Client: The target is dihydrofolate reductase from Thermotogota, with this sequence: MRKIIIAAVTVNGYLSHSETESSHWTSKADKRFFREATSGGRGVIIVGRKTYETIPGGLPGRQMVVLTTQPKCFPNTPGVVFRSDPVEIILTDMEAKGYTESWIAGGRQVYTLFLRKGYVDEIYLTVEPVLFDRGIPFLSELAQDTPLSLISQRLLDDQTVLLHYRTPFSGG

The starting design is a 77-residue minibinder: MVLEVLHIFDKNGDYVSVIGYHDEERDIYELKIFDQDQELKAKLTFKKLKDLRRVFKLIRKKAEENGYRTELILFIN

Backbone model:
């Protein structure tokens, strides 16, 4: 199963202005890319609780896993599962169900968790043509530098760049 | 606090989400409509839960009367 980070950042590396802000600020092109990349029924979307709370009820036609220490605090929600298990167990369960892609869609702590554990094969990074004065950075501490290999780059629109990287963990 | 979530689908499977909220700090109720790319299209504010519920039910009723498929994902009593 491919394990893929999907994220949008400012030129100066911010995801959002605050922990509670959604990705509403990103370009229409980024939003279209996200929907097209995560649609198709072969992928599962993995998010943290704070990110889920910006898209409550999940995304129709897409299976979502919400990482939370308190899964029982959430009502039963079609297409959404709330998990406190180790990410290894979650990824094994998703692969056993026939998913071929896991889309790690944030936030910062979830991106960092998967990278620290080496459970990321690829990164799609949208770079929005804006600088934030302050905000939530893409990552927390990774424990070590992680070199990436560029697979491709393209414009999503005339001002928005998509970068596609392979991690050193790919091919495991 | 999220109180209710409804998805409304057109014939092509494109959708909007209608989400009802309780802003507990201000003790007001909000109804927000997002497109399938999570862009906010409309926001209505109410002082009373009953008014939020009435408008939410009317939106669902009108969508169904116009032939749209609806899915109620969440409704907290």
């Amino acid at each position: 199963m491919r394990k893929i980070i999907i994220a949008a950042v400012t030129v100066n590396g911010y995801l959002s202005h605050s922990e509670t802000e959604s990705s509403h600020w990103t370009s229409k092109a980024d939003k279209r890319f996200f929907r097209e990349a995560t649609s198709g029924g072969r992928g599962v979307i993995i998010v943290g609780r704070k990110t889920y709370e910006t898209i409550p009820g999940g995304l129709p036609g897409r299976q979502m896993v919400v990482l939370t220490t308190q899964p029982k605090c959430f009502p039963n929600t079609p297409g959404v599962v709330f998990r406190s298990d180790p990410v290894e167990i979650i990824l094994t369960d998703m692969e056993a169900k026939g998913y071929t892609e896991s889309w790690i869609a944030g936030g910062r702590q979830v991106y960092t968790l998967f990278l620290r554990k080496g459970y990321v094969d690829e990164i799609y990074l949208t770079v929005e043509p804006v600088l934030f004065d302050r905000g939530i950075p893409f990552l927390s501490e990774l424990a070590q530098d992680t070199p990436l290999s560029l697979i491709s780059q393209r414009l999503l629109d005339d001002q928005t760049v998509l970068l596609h990287y392979r991690t050193p963990f790919s091919g495991g | 606090m999220v109180l209710e979530v409804l998805h409304i689908f057109d014939k092509n499977g494109d959708y909007v989400s209608v989400i009802g909220y309780h802003d507990e700090e201000r003790d007001i109720y909000e109804l927000k409509i997002f497109d399938q790319d999570q862009e906010l299209k409309a926001k209505l504010t109410f002082k009373k839960l009953k008014d939020l519920r009435r408008v939410f039910k009317l939106i669902r009723k009108k969508a169904e009367e116009n032939g749209y498929r609806t899915e109620l994902i969440l409704f907290i009593n």

How does it sit on the target?

Consultant: All structures and binding changes here are computed, reflecting how a model rates each interface rather than any measurement. The binder lays its strands against a target loop rich in proline and glycine. Binder Val2 and Ile19 meet target Pro56, binder Val5 and Ile73 lie against target Gly57, and binder His7, Phe9 and Tyr15 gather around target Pro60. Tyr15 also hydrogen-bonds to target Arg62.

Elsewhere, binder Gln38 touches target Ile55, and binder Leu74 touches target Pro75. A polar patch of binder Gln36, Asp37 and Glu39 faces the target's helical residues Lys31 and Arg35, with a salt bridge between Asp37 and Arg35.

Client: What does His7→Lys do, on the binder's first strand?

Consultant: It is predicted to weaken binding, so the starting design remains the incumbent, the best so far. Lysine keeps the contact with target Pro60, adds Gly57 and hydrogen-bonds to the Gly58 backbone. Binder Val5 and Phe75 gain contacts too. However, binder Tyr15 loses its hydrogen bond to target Arg62, and binder Gln36 and Asp37 stop packing against target Arg35 and Lys31, respectively. The interface seems to shift, giving up more than it gains.

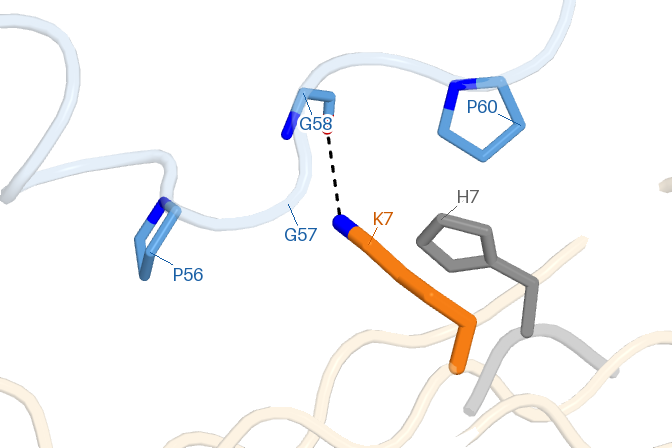
His7→Lys, with the old side chain in gray, the new one in orange and target Pro56, Gly57, Gly58 and Pro60 in blue. These views use one predicted model apiece and draw its polar contacts as dashes; the discussion ignores those that don't recur across predictions.

Client: And Val5→Met, on the same strand?

Consultant: That variant underperforms badly in silico and is dropped. Valine rests against target Gly57, whereas with methionine the binder cannot be placed reliably, so there are no new contacts to interpret. Glycine lets a partner come very close to the backbone, and a longer side chain may simply not fit.

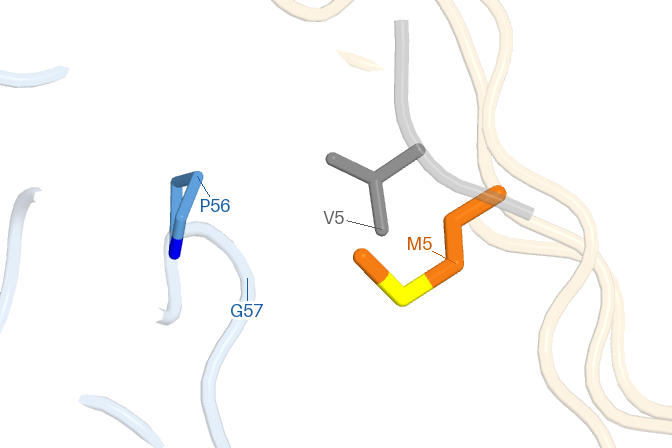
Val5→Met beside target Pro56 and Gly57.

Client: How does Ile19→Arg fare, on the second strand?

Consultant: Predicted binding is improved, and this variant becomes the incumbent. Isoleucine touches only target Pro56, while arginine reaches both Pro56 and Ile55. Arginine has a long hydrocarbon stem beneath its charged tip, so it plausibly covers more of this nonpolar stretch while keeping the charge near water.

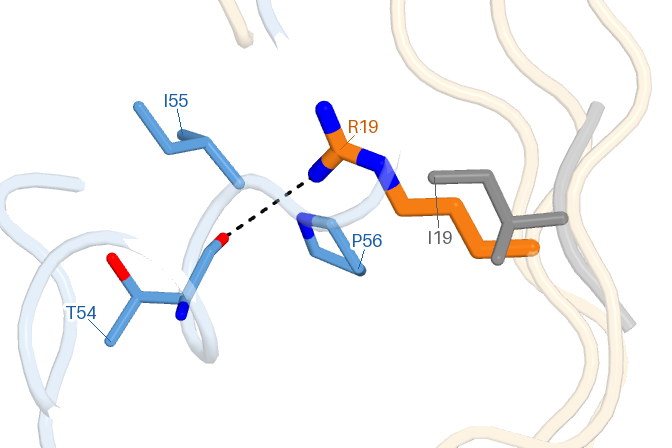
Ile19→Arg with target Thr54, Ile55 and Pro56.

Client: With Arg19 in place, what about His7→Met?

Consultant: It is predicted to bind far more weakly, so His7 stays. In the incumbent, histidine lies against target Gly57 and Pro60 and hydrogen-bonds to the Gly57 backbone. Methionine keeps the packing but cannot donate that bond. Binder Arg19 also loses target Ile55, and binder Gln38 loses target Leu59. Since lysine makes a backbone hydrogen bond and still underperforms, the position probably needs histidine's compact ring and bonding geometry together.

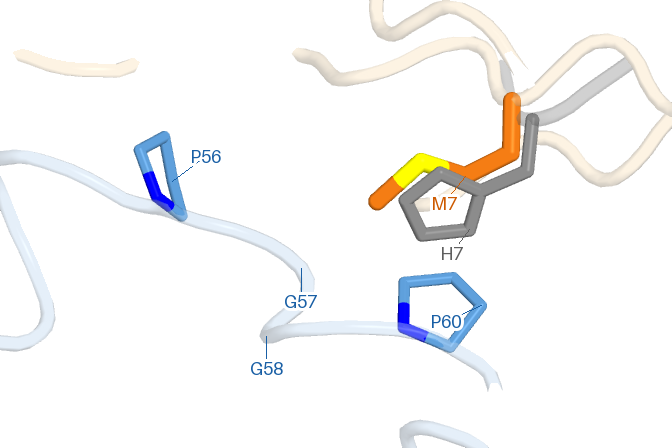
His7→Met near target Pro56, Gly57, Gly58 and Pro60.

Client: What happens with Phe56→Met, in the binder's helix?

Consultant: This variant outperforms the incumbent in silico, and the swap is carried forward with Arg19. Neither side chain makes a lasting contact with the target, so the contacts do not explain the gain. A flexible methionine might change how the helix settles against the binder's strands, but that is conjecture.

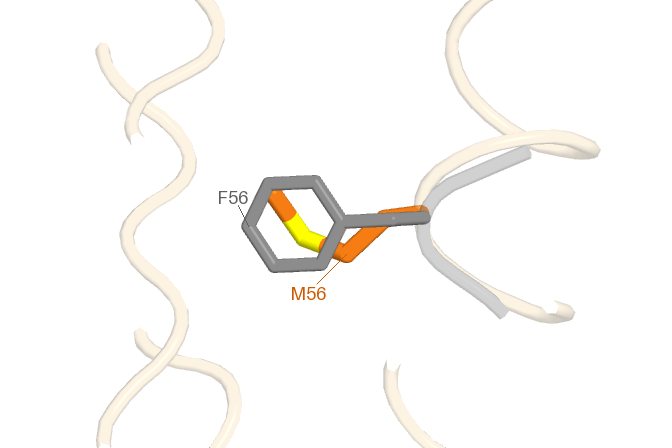
Phe56→Met in the binder, with no target residue close enough to draw.

Client: Back on the first strand, how about Phe9→Ile?

Consultant: The swap is predicted to strengthen binding, so Ile9 joins Arg19 and Met56 in the incumbent. Isoleucine touches target Pro60 as phenylalanine does, and binder Tyr15 now also reaches target Leu59. A smaller, branched side chain may preserve the nonpolar contact while leaving the tyrosine room to settle against the loop.

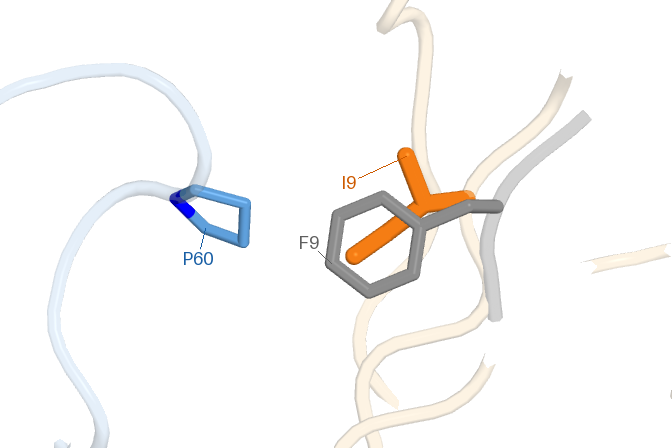
Phe9→Ile next to target Pro60.

Client: What does Glu71→Gln do, on the fifth strand?

Consultant: Predicted binding is essentially unchanged, and Glu71 stays. Both side chains rest against target Pro78. Glutamine has much the same shape without the negative charge, which suggests that the charge matters little here.

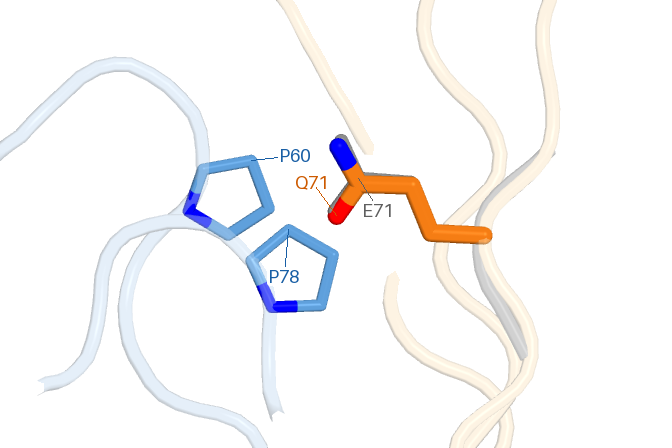
Glu71→Gln with target Pro60 and Pro78.

Client: And a charge reversal, Glu4→Arg?

Consultant: It comes out about level by the score and is not kept. Although position 4 is on the binder's first strand, neither residue engages the target steadily. Side chains alternate sides along a strand, so this one probably points away from the face that Val5 presents.

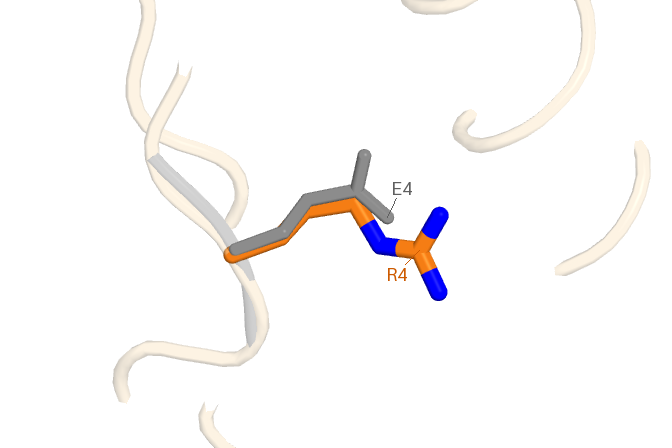
Glu4→Arg, with no target residue near enough to show.

Client: What about Ile73→Arg, on the fifth strand?

Consultant: Predicted binding is sharply reduced, and the incumbent stands. There, isoleucine nestles against target Pro75 and Thr77. With arginine, no dependable arrangement of the complex emerges. A long, charged side chain is probably hard to accommodate in this spot, even though the same swap suits binder position 19.

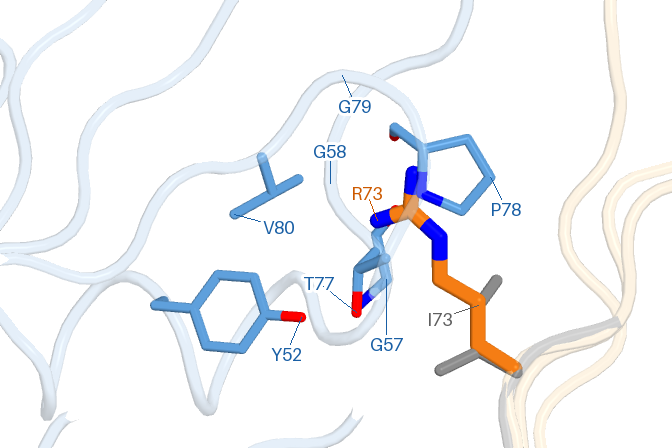
Ile73→Arg laid onto the earlier design's pose, with target residues including Tyr52, Gly57, Thr77 and Pro78.

Client: How does Lys11→Ala fare, in a binder loop?

Consultant: It neither outperforms nor underperforms in silico, so Lys11 remains. Neither lysine nor alanine holds a contact with the target, and removing the long, charged side chain appears to cost the interface nothing.

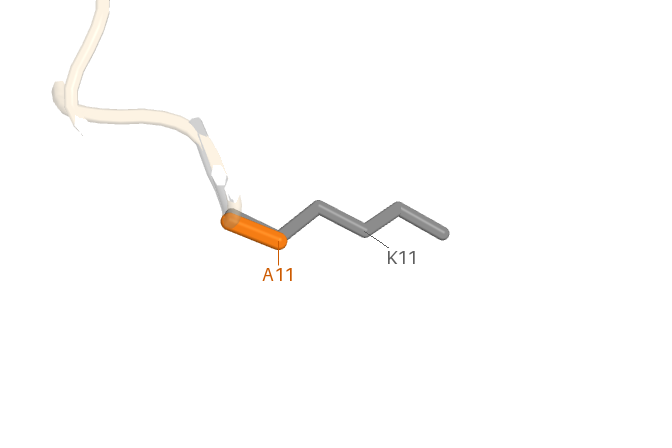
Lys11→Ala, with no target residue within drawing range.

Client: And Phe34→Tyr, on the third strand?

Consultant: The variant is predicted to bind about as tightly as the incumbent and is set aside. Phenylalanine has no stable contact with the target, and tyrosine's added hydroxyl finds no regular partner there either.

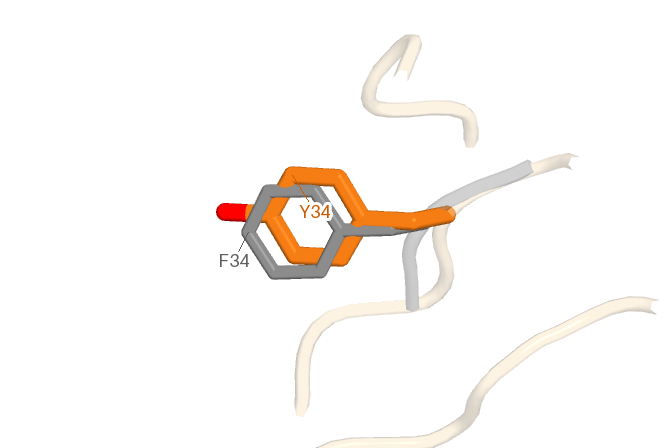
Phe34→Tyr, with the target too distant to draw.

Client: What comes of Val55→Ala, in the binder's helix?

Consultant: Predicted binding holds steady, and Val55 is retained. This position makes no consistent target contact before or after trimming. It adjoins binder Met56, so the gain there evidently does not extend to every change nearby.

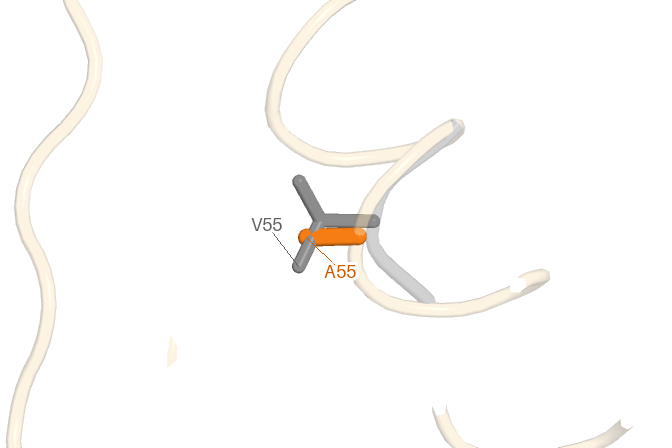
Val55→Ala in the binder, with no target residue close enough to appear.

Client: What about Asn77→Gln, at the binder's C-terminus?

Consultant: By the score it is roughly a tie, so the incumbent is unchanged. The swap lengthens an amide side chain by one carbon, but neither version settles against the target.

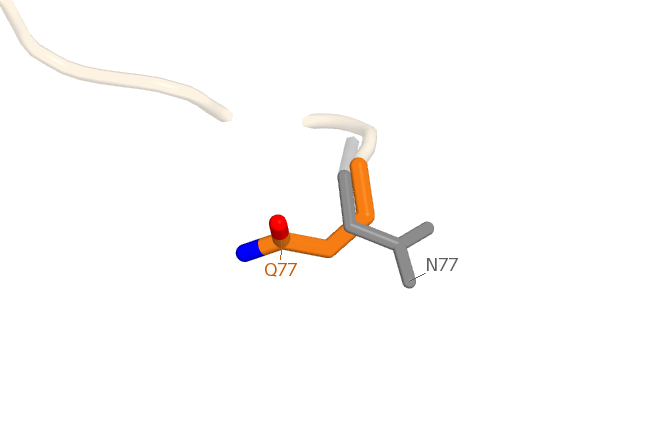
Asn77→Gln, with no target residue near enough to draw.

Client: Returning to the fifth strand, what does Glu71→Ile do?

Consultant: It leaves predicted binding about the same, and Glu71 again stays. Isoleucine touches target Pro78, just as glutamate and glutamine do. With charged, neutral polar and nonpolar residues all performing alike, this looks like a tolerant contact at the rim of the interface.

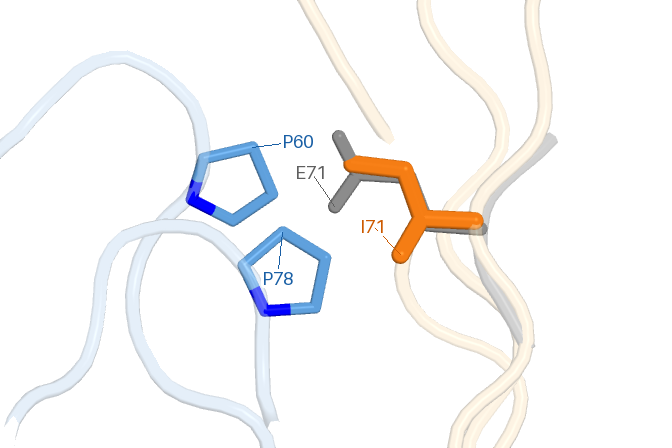
Glu71→Ile alongside target Pro60 and Pro78.

Client: How does Val5→Ile fare?

Consultant: It is inferior by the score, so Val5 stays. In the incumbent, valine lies against target Pro56. Isoleucine keeps that contact, but binder Phe75 loses its own contact with the same proline. Taken with the methionine variant, this suggests a tight space where even one extra carbon disturbs neighboring packing.

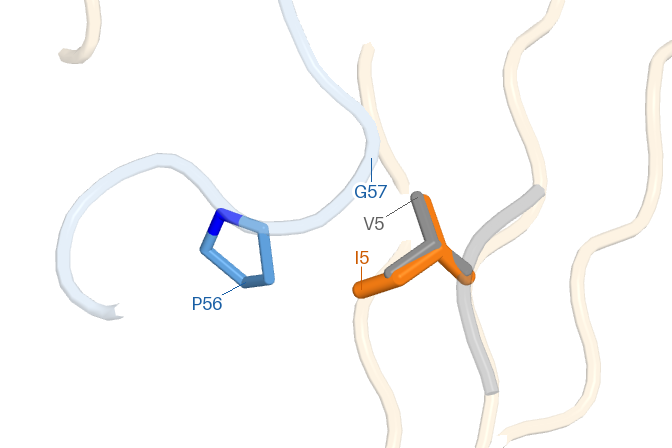
Val5→Ile beside target Pro56 and Gly57.

Client: And Lys57→Arg, in the binder's helix?

Consultant: No appreciable change in binding is predicted, and the swap is not adopted. Both residues are positively charged, and neither stays in touch with the target, so arginine's extra hydrogen-bonding capacity seems to go unused at the interface.

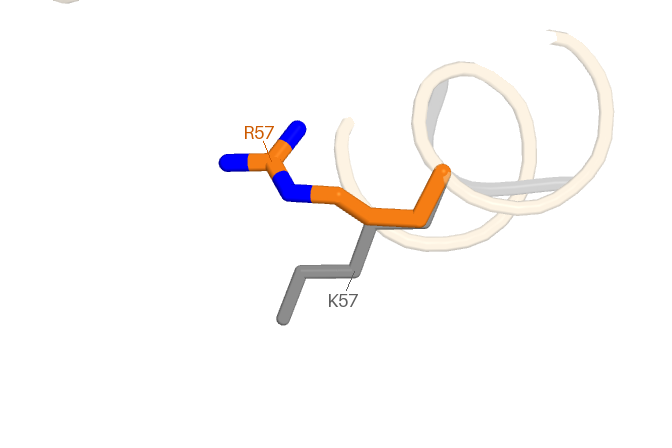
Lys57→Arg in the binder, with no target residue close enough to show.

Client: Which design is best overall?

Consultant: The one carrying Phe9→Ile + Ile19→Arg + Phe56→Met. It is predicted to bind far more tightly than the starting design, and its interface is modelled with confidence. Its sequence is: MVLEVLHIIDKNGDYVSVRGYHDEERDIYELKIFDQDQELKAKLTFKKLKDLRRVMKLIRKKAEENGYRTELILFIN

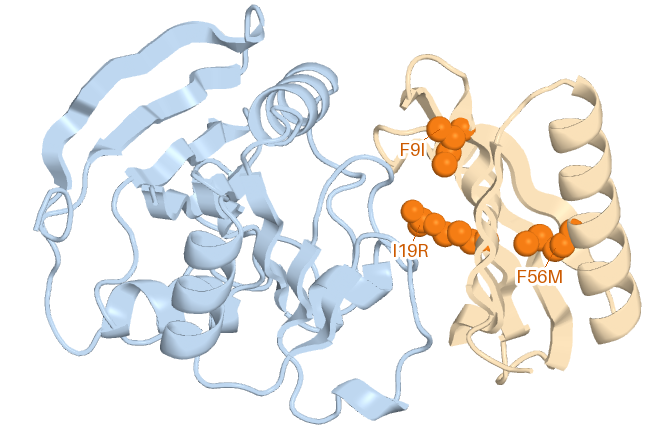
The whole final complex, with the target in pale blue, the binder in pale orange and the side chains that differ from the start as orange spheres.

Client: So what does this target want from a binder?

Consultant: The predictions favor a close fit along the target loop from Ile55 to Pro60, combining nonpolar packing with hydrogen bonds to exposed backbone. On the binder, that means a small valine at position 5 against target Pro56, which binder Val2 and Phe75 also touch. Position 7 favors histidine, bonding to the target's Gly57 backbone, and position 9 favors isoleucine over phenylalanine against target Pro60. Position 19 suits a long side chain with a polar tip: in the final design, Arg19 lies along target Pro56 and hydrogen-bonds to the backbone of target Thr54. Position 73 favors nonpolar isoleucine against target Pro75 and Thr77.

The modelled interface also includes binder Tyr15, which covers target Leu59 and Pro60 and bonds to Arg62, and the binder's polar patch, with its salt bridge from Asp37 to target Arg35. No swap tests those directly. Away from the interface, binder Met56 is favored for reasons the contacts do not reveal, while the other swaps there make little difference, as do those at position 71.

The predictions argue against enlarging binder Val5, replacing His7 with a flexible lysine or methionine, and putting arginine at position 73. They also favor judging each swap across the whole interface, because a side chain can keep or add contacts of its own while other binder residues lose theirs.